The starting design is a 63-residue minibinder that lays its fourth β-strand alongside a strand near the N-terminus of its target, an OmpA family protein from an Actinomycetes bacterium. Nothing described here has been made or assayed: all structures and binding effects are computed.

Target sequence: MSSVLIKQIKRTVRFAPLSAQLDAESTQILASAAKLVPKLATQVKVRAVGYVQPSALHGNDISLSTKRAHVVVAALRDKGIEGTYSVSGRELAAQRGAEARRVDITISFTATG

Starting design: DLEFRGYRVRIDVERISETKIRVDVTAVSYKDGGFNIIIPDLDASLTAEEILARVYYELNNWL

A model of the two together, with the target as the first chain:
Amino acid sequence: MSSVLIKQIKRTVRFAPLSAQLDAESTQILASAAKLVPKLATQVKVRAVGYVQPSALHGNDISLSTKRAHVVVAALRDKGIEGTYSVSGRELAAQRGAEARRVDITISFTATG
Amino acid sequence: DLEFRGYRVRIDVERISETKIRVDVTAVSYKDGGFNIIIPDLDASLTAEEILARVYYELNNWL
Repeated sequence: MSSVLIKQIKRTVRFAPLSAQLDAESTQILASAAKLVPKLATQVKVRAVGYVQPSALHGNDISLSTKRAHVVVAALRDKGIEGTYSVSGRELAAQRGAEARRVDITISFTATG
Repeated sequence: DLEFRGYRVRIDVERISETKIRVDVTAVSYKDGGFNIIIPDLDASLTAEEILARVYYELNNWL
């Protein structure tokens, strides 16, 4: 007898400076996460939040943070994750450098055990 | 805490009623990310050993 479970997957992908291009490591992180979502999962919700590193010369750029989140969501859709997507960008991360140049991803769903 | 395939796993048990508990399984990796499983509406009479066995079953079934 299967039970109904609530599951959540959390991942982070990181980017080179001033880039929204997914590298091989990020692509593998997204592929691995997508494999954990069963095809029969319901109430699938994906939240992607993009960030940029602070820059004294250019300031923060919400368009880059939002673009990073959109690139991640597009990759997840291409891997067959169907559901409700929430995409947002932030102007400022608390972190610096590579830790700031990222997208935080939460995939939530209901599945049988 | 326990370890499962490189994840550090914490199990939290919450009593919902006199007869039911909820088990919240939180797993984090050494690098980044993690996962969470909520097992709702388990029998409150389950022993700690039985709860742990159910958690291992769900982890093995998913991962």

Binder Gly34, Asn36 and Ile38 form backbone hydrogen bonds with target Lys10, Gln8 and Ile6, respectively, and binder Asp32 makes a salt bridge with target Arg14. From the binder's helix, Arg54 hydrogen-bonds to target Ser3 and Glu58 rests on target Leu5. Binder Trp62 packs against target Lys7, Ile9, Leu36 and Phe109 and hydrogen-bonds to the Leu36 backbone. All substitutions below are in the binder, and each mutant is built on and compared with the running best.

E18P/F35E is predicted to strengthen binding. Phe35, on the pairing strand, only grazes target Gln8 and Ile9, whereas Glu35 forms a salt bridge with target Arg11 and packs on target Leu36. Binder Lys31 also gains a salt bridge with target Glu25. Loop position 18 has no steady contact before or after, so an acid beside Arg11 is the likelier source of the gain, though neither substitution is tested alone. This mutant becomes the running best.

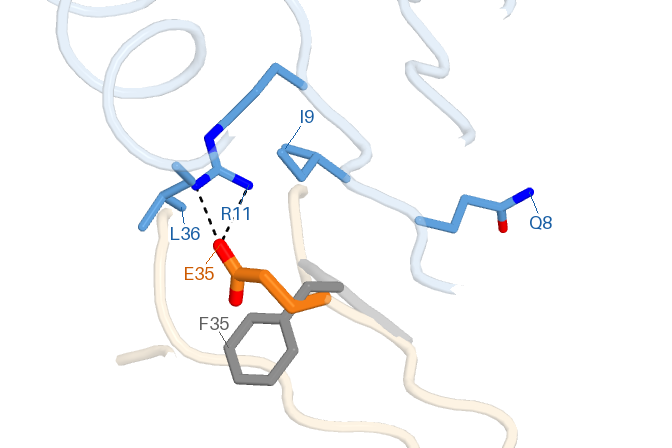
F35E near target Gln8, Ile9, Arg11 and Leu36, with the old side chain gray, the new one orange and target residues blue. In every panel, a dashed line is a polar contact in that particular model; the text goes by what most predictions agree on, which may be fewer bonds.

Y30F/G33N leaves predicted binding about the same. Loop position 30 makes no lasting contact as either residue. Asn33 packs on target Arg11, which Gly33 only brushes, but binder Lys31 loses its salt bridge and binder Ile38 stops packing on target Ile6. These changes may cancel, and the mutant is not kept.

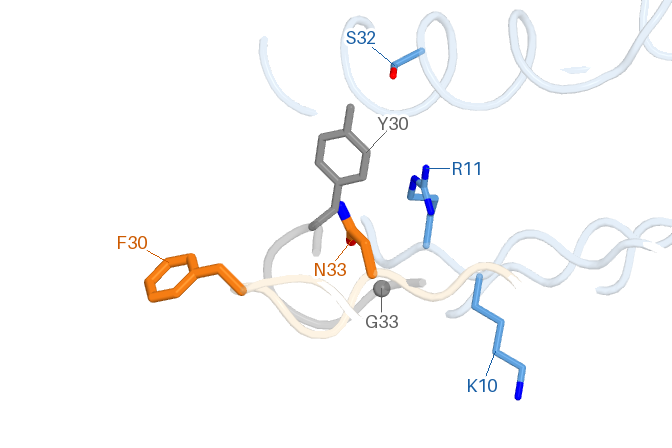
G33N and Y30F with target Lys10, Arg11 and Ser32.

I38M/P40E is predicted to weaken binding greatly, and its placement on the target becomes uncertain. In the running best, Ile38 both pairs with and packs on target Ile6, while Pro40 skims target Val4 and Leu5. Methionine lacks the β-branching that favors a strand, and glutamate brings charge toward nonpolar residues; either could be responsible.

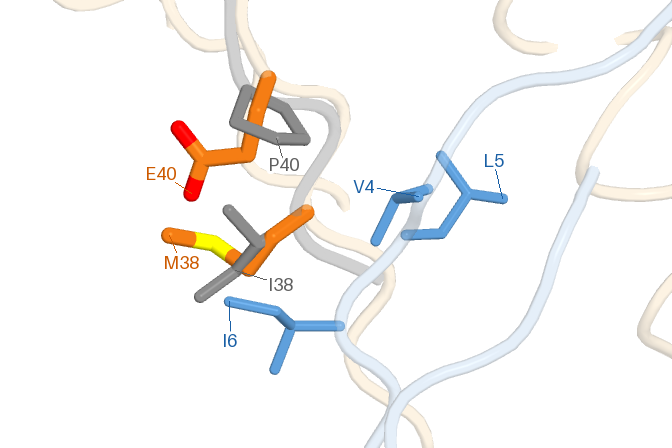
I38M and P40E overlaid on the earlier pose, with target Val4, Leu5 and Ile6.

N36H/P40L also sharply weakens predicted binding, leaving no reliable model of the complex. Binder Asn36 pairs with target Gln8 through its backbone, which histidine could also do, and leucine seems chemically suited to target Val4 and Leu5. The contacts do not explain the loss.

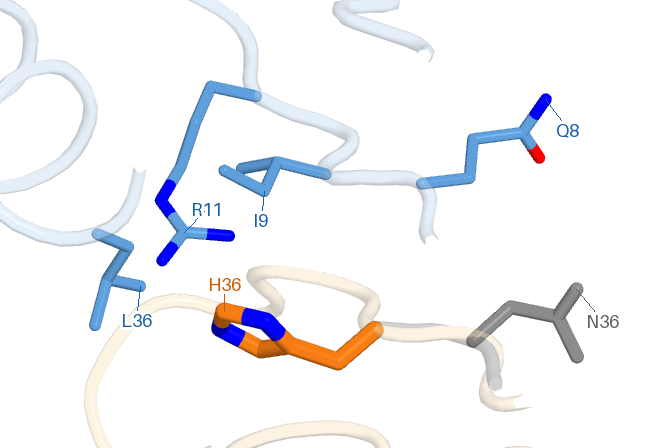
N36H overlaid on the earlier pose, with target Gln8, Ile9, Arg11 and Leu36.

With R54N/E58N, binding is predicted to weaken substantially. The shorter Asn54 loses the hydrogen bond from Arg54 to target Ser3, while Asn58 still packs on target Leu5. Binder Asp32 gains a backbone hydrogen bond to target Arg11, and the Lys31 salt bridge disappears. Asparagine is a poor helix former, so placing it on successive turns may also unsettle the helix.

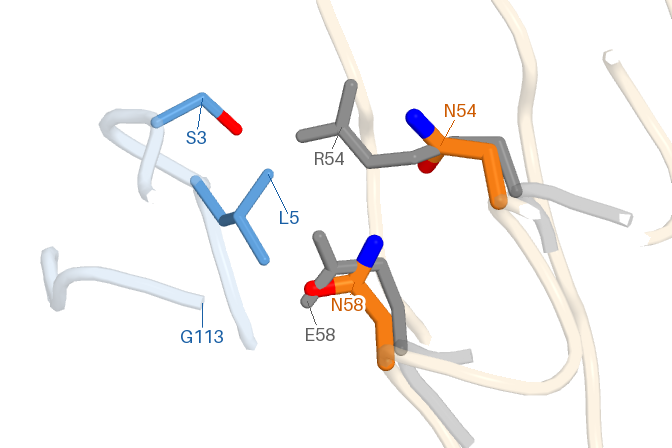
E58N and R54N with target Ser3, Leu5 and Gly113.

E35H/E58N is predicted to weaken binding severely, and the binder finds no dependable position. Histidine cannot replace the negative charge that pairs Glu35 with target Arg11, and asparagine shortens the side chain resting on target Leu5. Their effects cannot be separated.

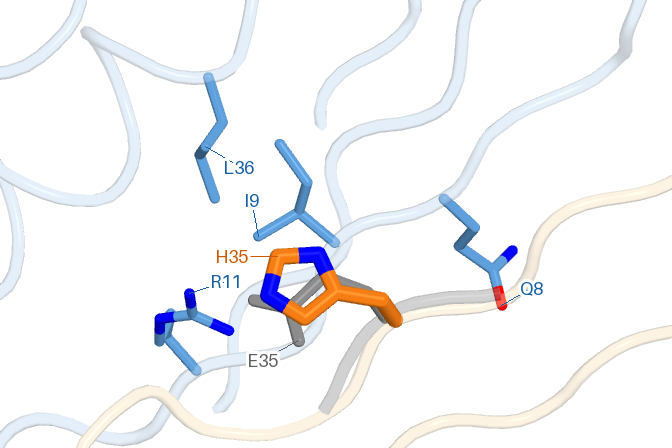
E35H overlaid on the earlier pose, with target Gln8, Ile9, Arg11 and Leu36.

D1S/Y30L has little effect on predicted binding and is not carried forward. Neither loop position steadily touches the target, before or after. The salt bridge from binder Lys31 to target Glu25 is again lost at no evident cost, suggesting that it contributes little.

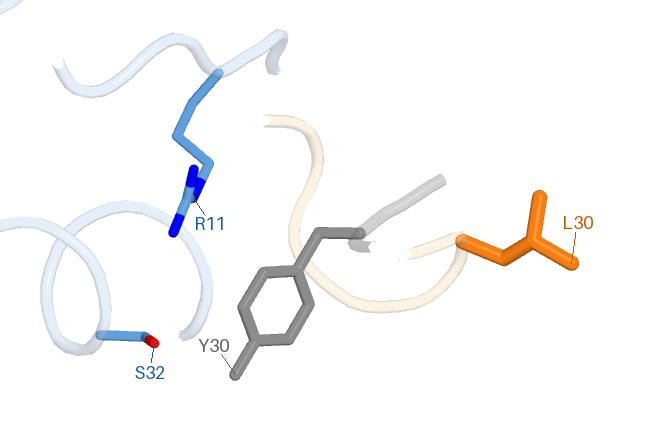
Y30L with target Arg11 and Ser32.

A large weakening of binding is predicted for D32E/W62S, which cannot be placed with confidence. Glu32 retains the charge that paired with target Arg14. Serine, however, is far too small to cover target Lys7, Ile9, Leu36 and Phe109 as Trp62 does, making the missing ring the more probable cause.

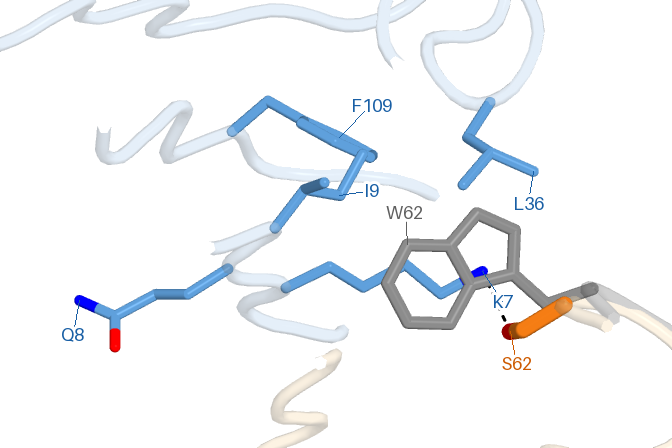
W62S with target Lys7, Gln8, Ile9, Leu36 and Phe109.

E35D/R54E is predicted to weaken binding greatly and yields no trustworthy arrangement. Aspartate keeps the charge of Glu35 but has less reach toward target Arg11 and a lower strand propensity. Glu54 gives up the arginine that bonded to target Ser3 and sits a turn from binder Glu58, where like charges may repel.

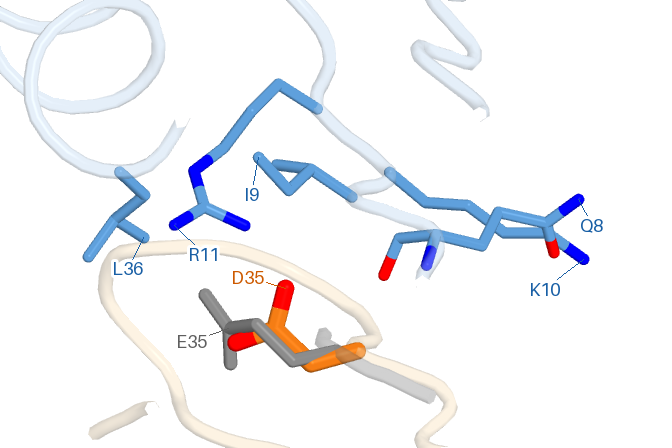
E35D overlaid on the earlier pose, with target Gln8, Ile9, Lys10, Arg11 and Leu36.

Predicted binding weakens drastically with E58D/L63M, and the binding mode is uncertain. In the running best, Glu58 packs on target Leu5 and the terminal Leu63 on target Leu36. Aspartate offers less aliphatic surface and methionine is more flexible than leucine, but such conservative changes do not readily account for so large an effect.

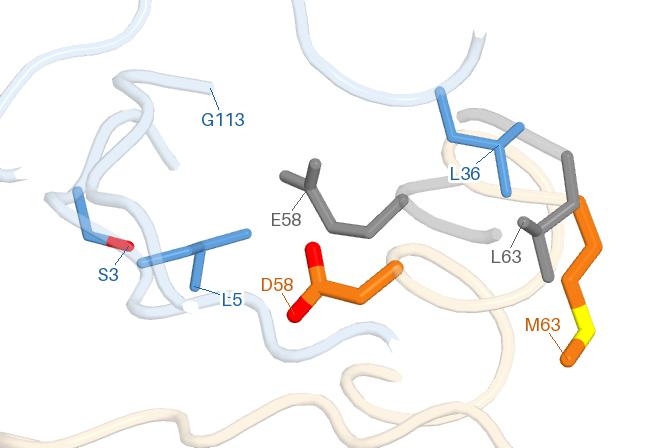
E58D and L63M with target Ser3, Leu5, Leu36 and Gly113.

E35L/I37E is predicted to weaken binding markedly, with no credible complex. Leu35 cannot form the salt bridge to target Arg11, and Glu37 puts a charge where isoleucine packed on target Leu5. Both positions plausibly end up mismatched to their partners.

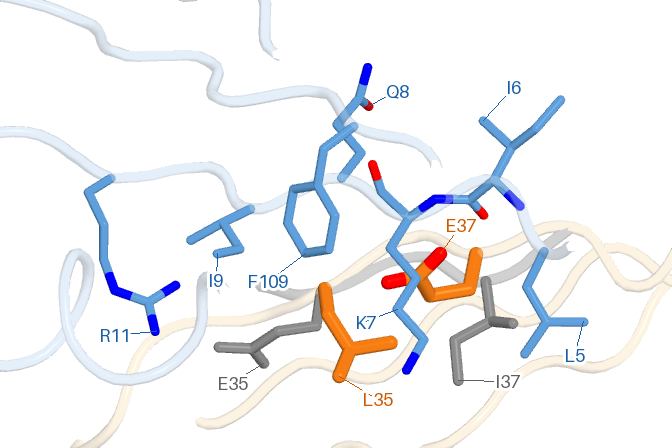
E35L and I37E overlaid on the earlier pose, with target Leu5 through Ile9, Arg11 and Phe109.

P40V/D41E is predicted to strengthen binding. Val40 packs on target Leu5, which Pro40 scarcely reached. Asp41 had no steady contact, but Glu41 pairs with the backbone of target Val4 and packs against it. The strand also slips by one residue: binder Glu35 takes over from Gly34 in backbone bonding with target Lys10 and Arg11, and binder Ile37 and Ile39 now pair with target Gln8 and Ile6. Binder Asn36 gains a hydrogen bond to target Arg11, while the Glu35 and Lys31 salt bridges are gone.

Proline lacks a backbone NH, so its removal may let the sheet extend. That alone seems insufficient, since the mutants carrying Glu40 or Leu40 fared badly; β-branched valine, Glu41 or both may matter. This mutant becomes the running best.

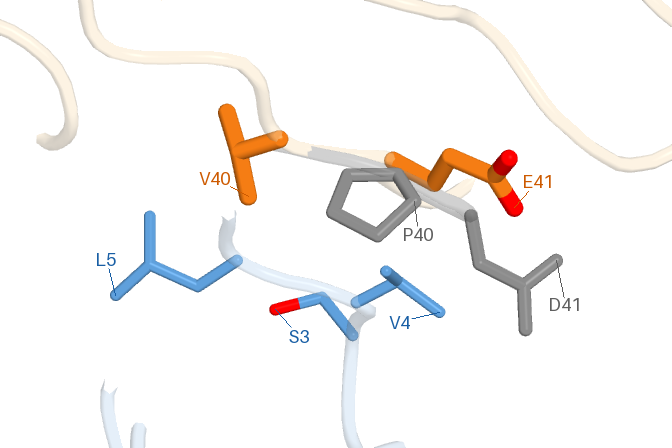
P40V and D41E with target Ser3, Val4 and Leu5.

D12R/T26V is predicted to weaken binding greatly, leaving the binder's position unresolved. Asp12 and Thr26 lie on its second and third strands and make no steady contact with the target. The interface offers no explanation, although an effect on the binder's own fold is possible.

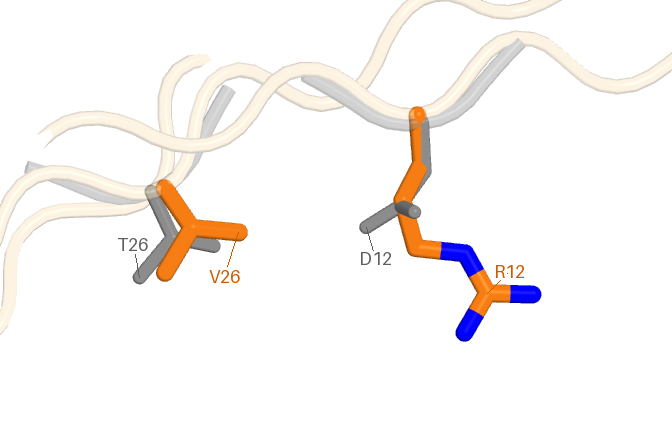
D12R and T26V overlaid on the earlier pose, with no target residue near enough to draw.

For E35Y/R54M, a steep weakening of binding is predicted, without a reliable placement. Glu35 now engages target Lys10 and Arg11 through backbone bonds, and Arg54 hardly reaches target Ser3, so the direct contacts explain little. The acid may still complement those basic target residues, or Arg54 may support the binder's helix.

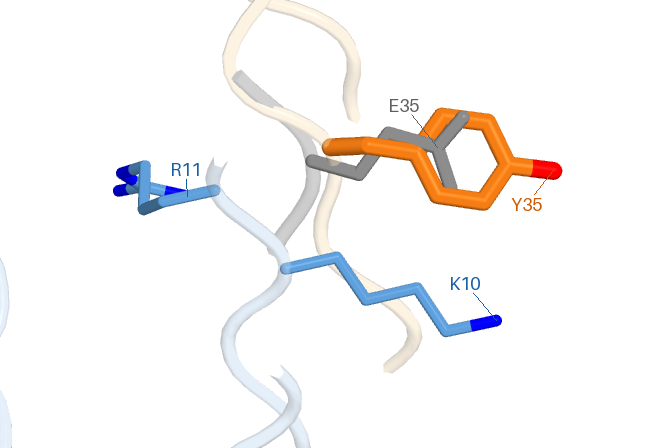
E35Y overlaid on the earlier pose, with target Lys10 and Arg11.

E35Q/W62Q is predicted to weaken binding severely and gives no convincing complex. Gln35 keeps the shape of glutamate but drops its charge beside target Lys10 and Arg11. Gln62 replaces the aromatic ring over target Ile9, Leu36 and Phe109 with a smaller, polar group, probably the greater disruption.

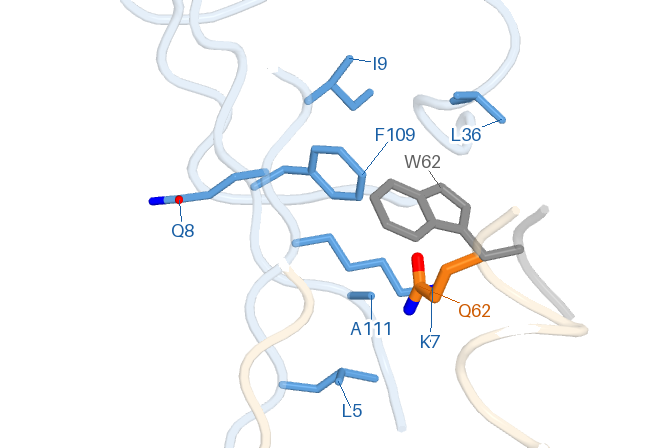
W62Q overlaid on the earlier pose, with target Leu5, Lys7, Gln8, Ile9, Leu36, Phe109 and Ala111.

E35L/I38V likewise weakens predicted binding by a wide margin, and its pose is in doubt. Ile38 now only brushes target Leu5, Ile6 and Lys7, and valine is a similar residue. Suspicion falls on the loss of the acid near target Lys10 and Arg11, though this is not isolated.

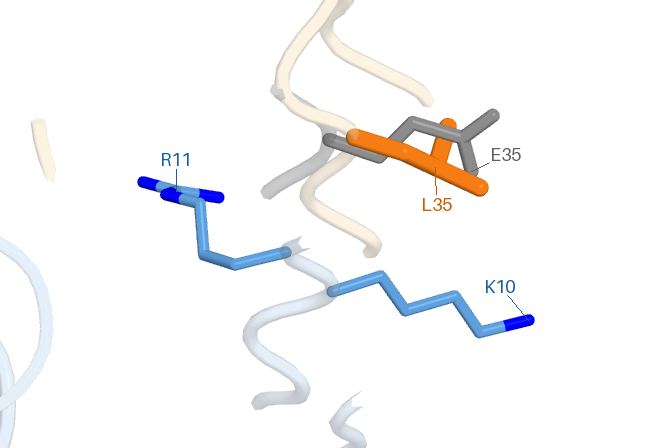
E35L overlaid on the earlier pose, with target Lys10 and Arg11.

I37L/E58G is predicted to weaken binding. Leu37 keeps the backbone pairing and packing with target Gln8 but loses isoleucine's contact with target Lys10. Gly58 has no side chain to rest on target Leu5 and may loosen the helix. Binder Glu41 also stops packing on target Val4. New packing by binder Glu35 and Ile38, on target Lys10 and Lys7 respectively, apparently fails to compensate.

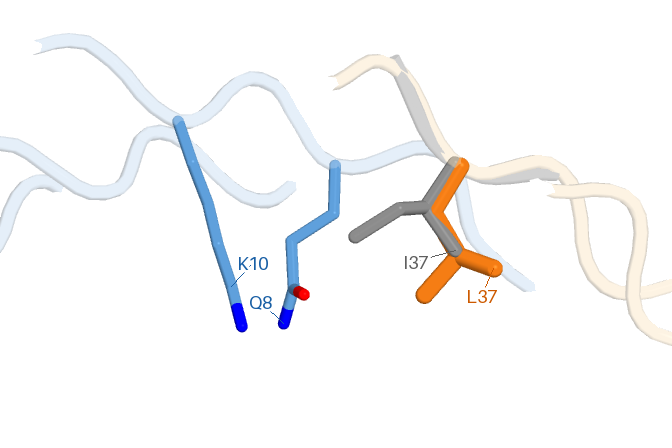
I37L with target Gln8 and Lys10.

G34R/W62P is predicted to weaken binding greatly, with no settled pose. Arg34 brings positive charge to where glycine lightly touched target Lys10 and Arg11. Pro62 removes the tryptophan's packing and its hydrogen bond to target Leu36, and is likely to distort the end of the helix.

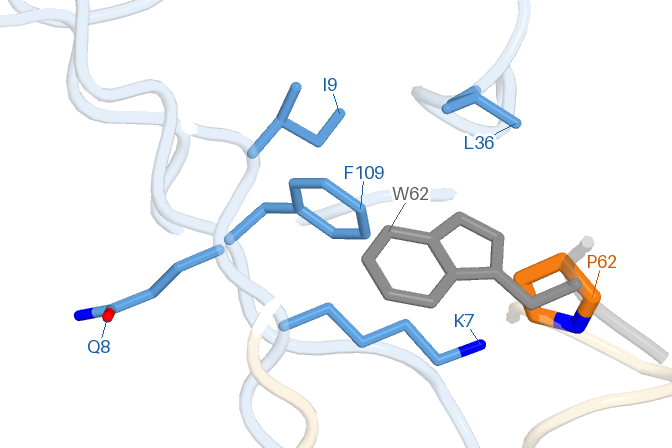
W62P overlaid on the earlier pose, with target Lys7, Gln8, Ile9, Leu36 and Phe109.

E35F/W62M substantially weakens predicted binding. Phe35 preserves the backbone bonds to target Lys10 and Arg11, showing that these do not require glutamate. Met62 packs only on target Lys7, losing Ile9, Leu36, Phe109 and the hydrogen bond. This suggests that a hydrophobic side chain is not enough without tryptophan's broad ring, although the lost charge at position 35 may contribute.

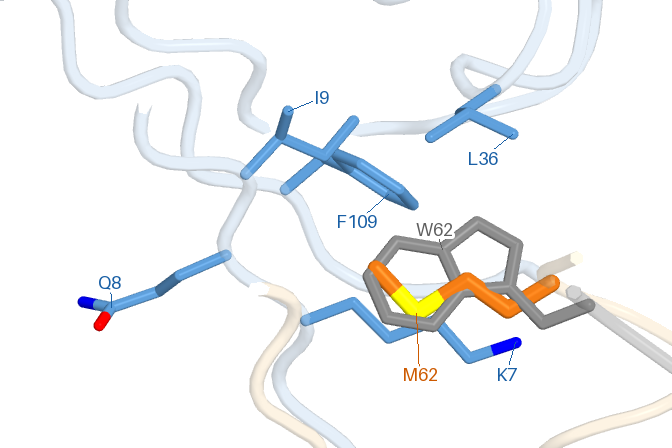
W62M with target Lys7, Gln8, Ile9, Leu36 and Phe109.

The best design overall carries E18P/F35E/P40V/D41E. It is predicted to bind much more strongly than the starting design, and its interface is modelled with confidence.

Final design: DLEFRGYRVRIDVERISPTKIRVDVTAVSYKDGGENIIIVELDASLTAEEILARVYYELNNWL

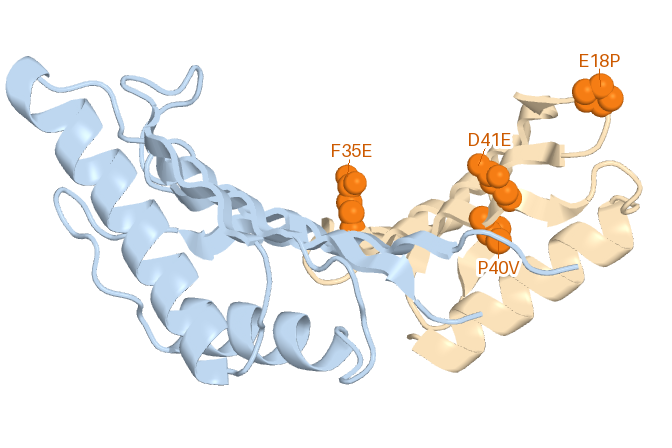
The final complex, with the target pale blue, the binder pale orange and side chains that differ from the start as orange spheres.

For this target, the predictions favor an extended binder strand whose positions 35, 37, 39 and 41 pair with the backbone of target Lys10, Gln8, Ile6 and Val4. The preferred side chains are glutamate at 35 near the basic Lys10 and Arg11, asparagine at 36 to hydrogen-bond with Arg11, isoleucine at 37 against Gln8 and Lys10, and valine and glutamate at 40 and 41 against Leu5 and Val4. From the helix and its end, they favor Trp62 over target Lys7, Ile9, Leu36 and Phe109, supported by binder Glu58 on target Leu5 and binder Leu63 on target Leu36.

The models argue against replacing binder Trp62 or Glu35, shortening Glu58, exchanging Arg54, or interrupting the pairing strand with proline. Binder loop positions 1 and 30 appear tolerant, but lack of target contact does not make positions on the other strands safe to change. Because every mutant pairs two substitutions, these preferences for individual residues remain inferences.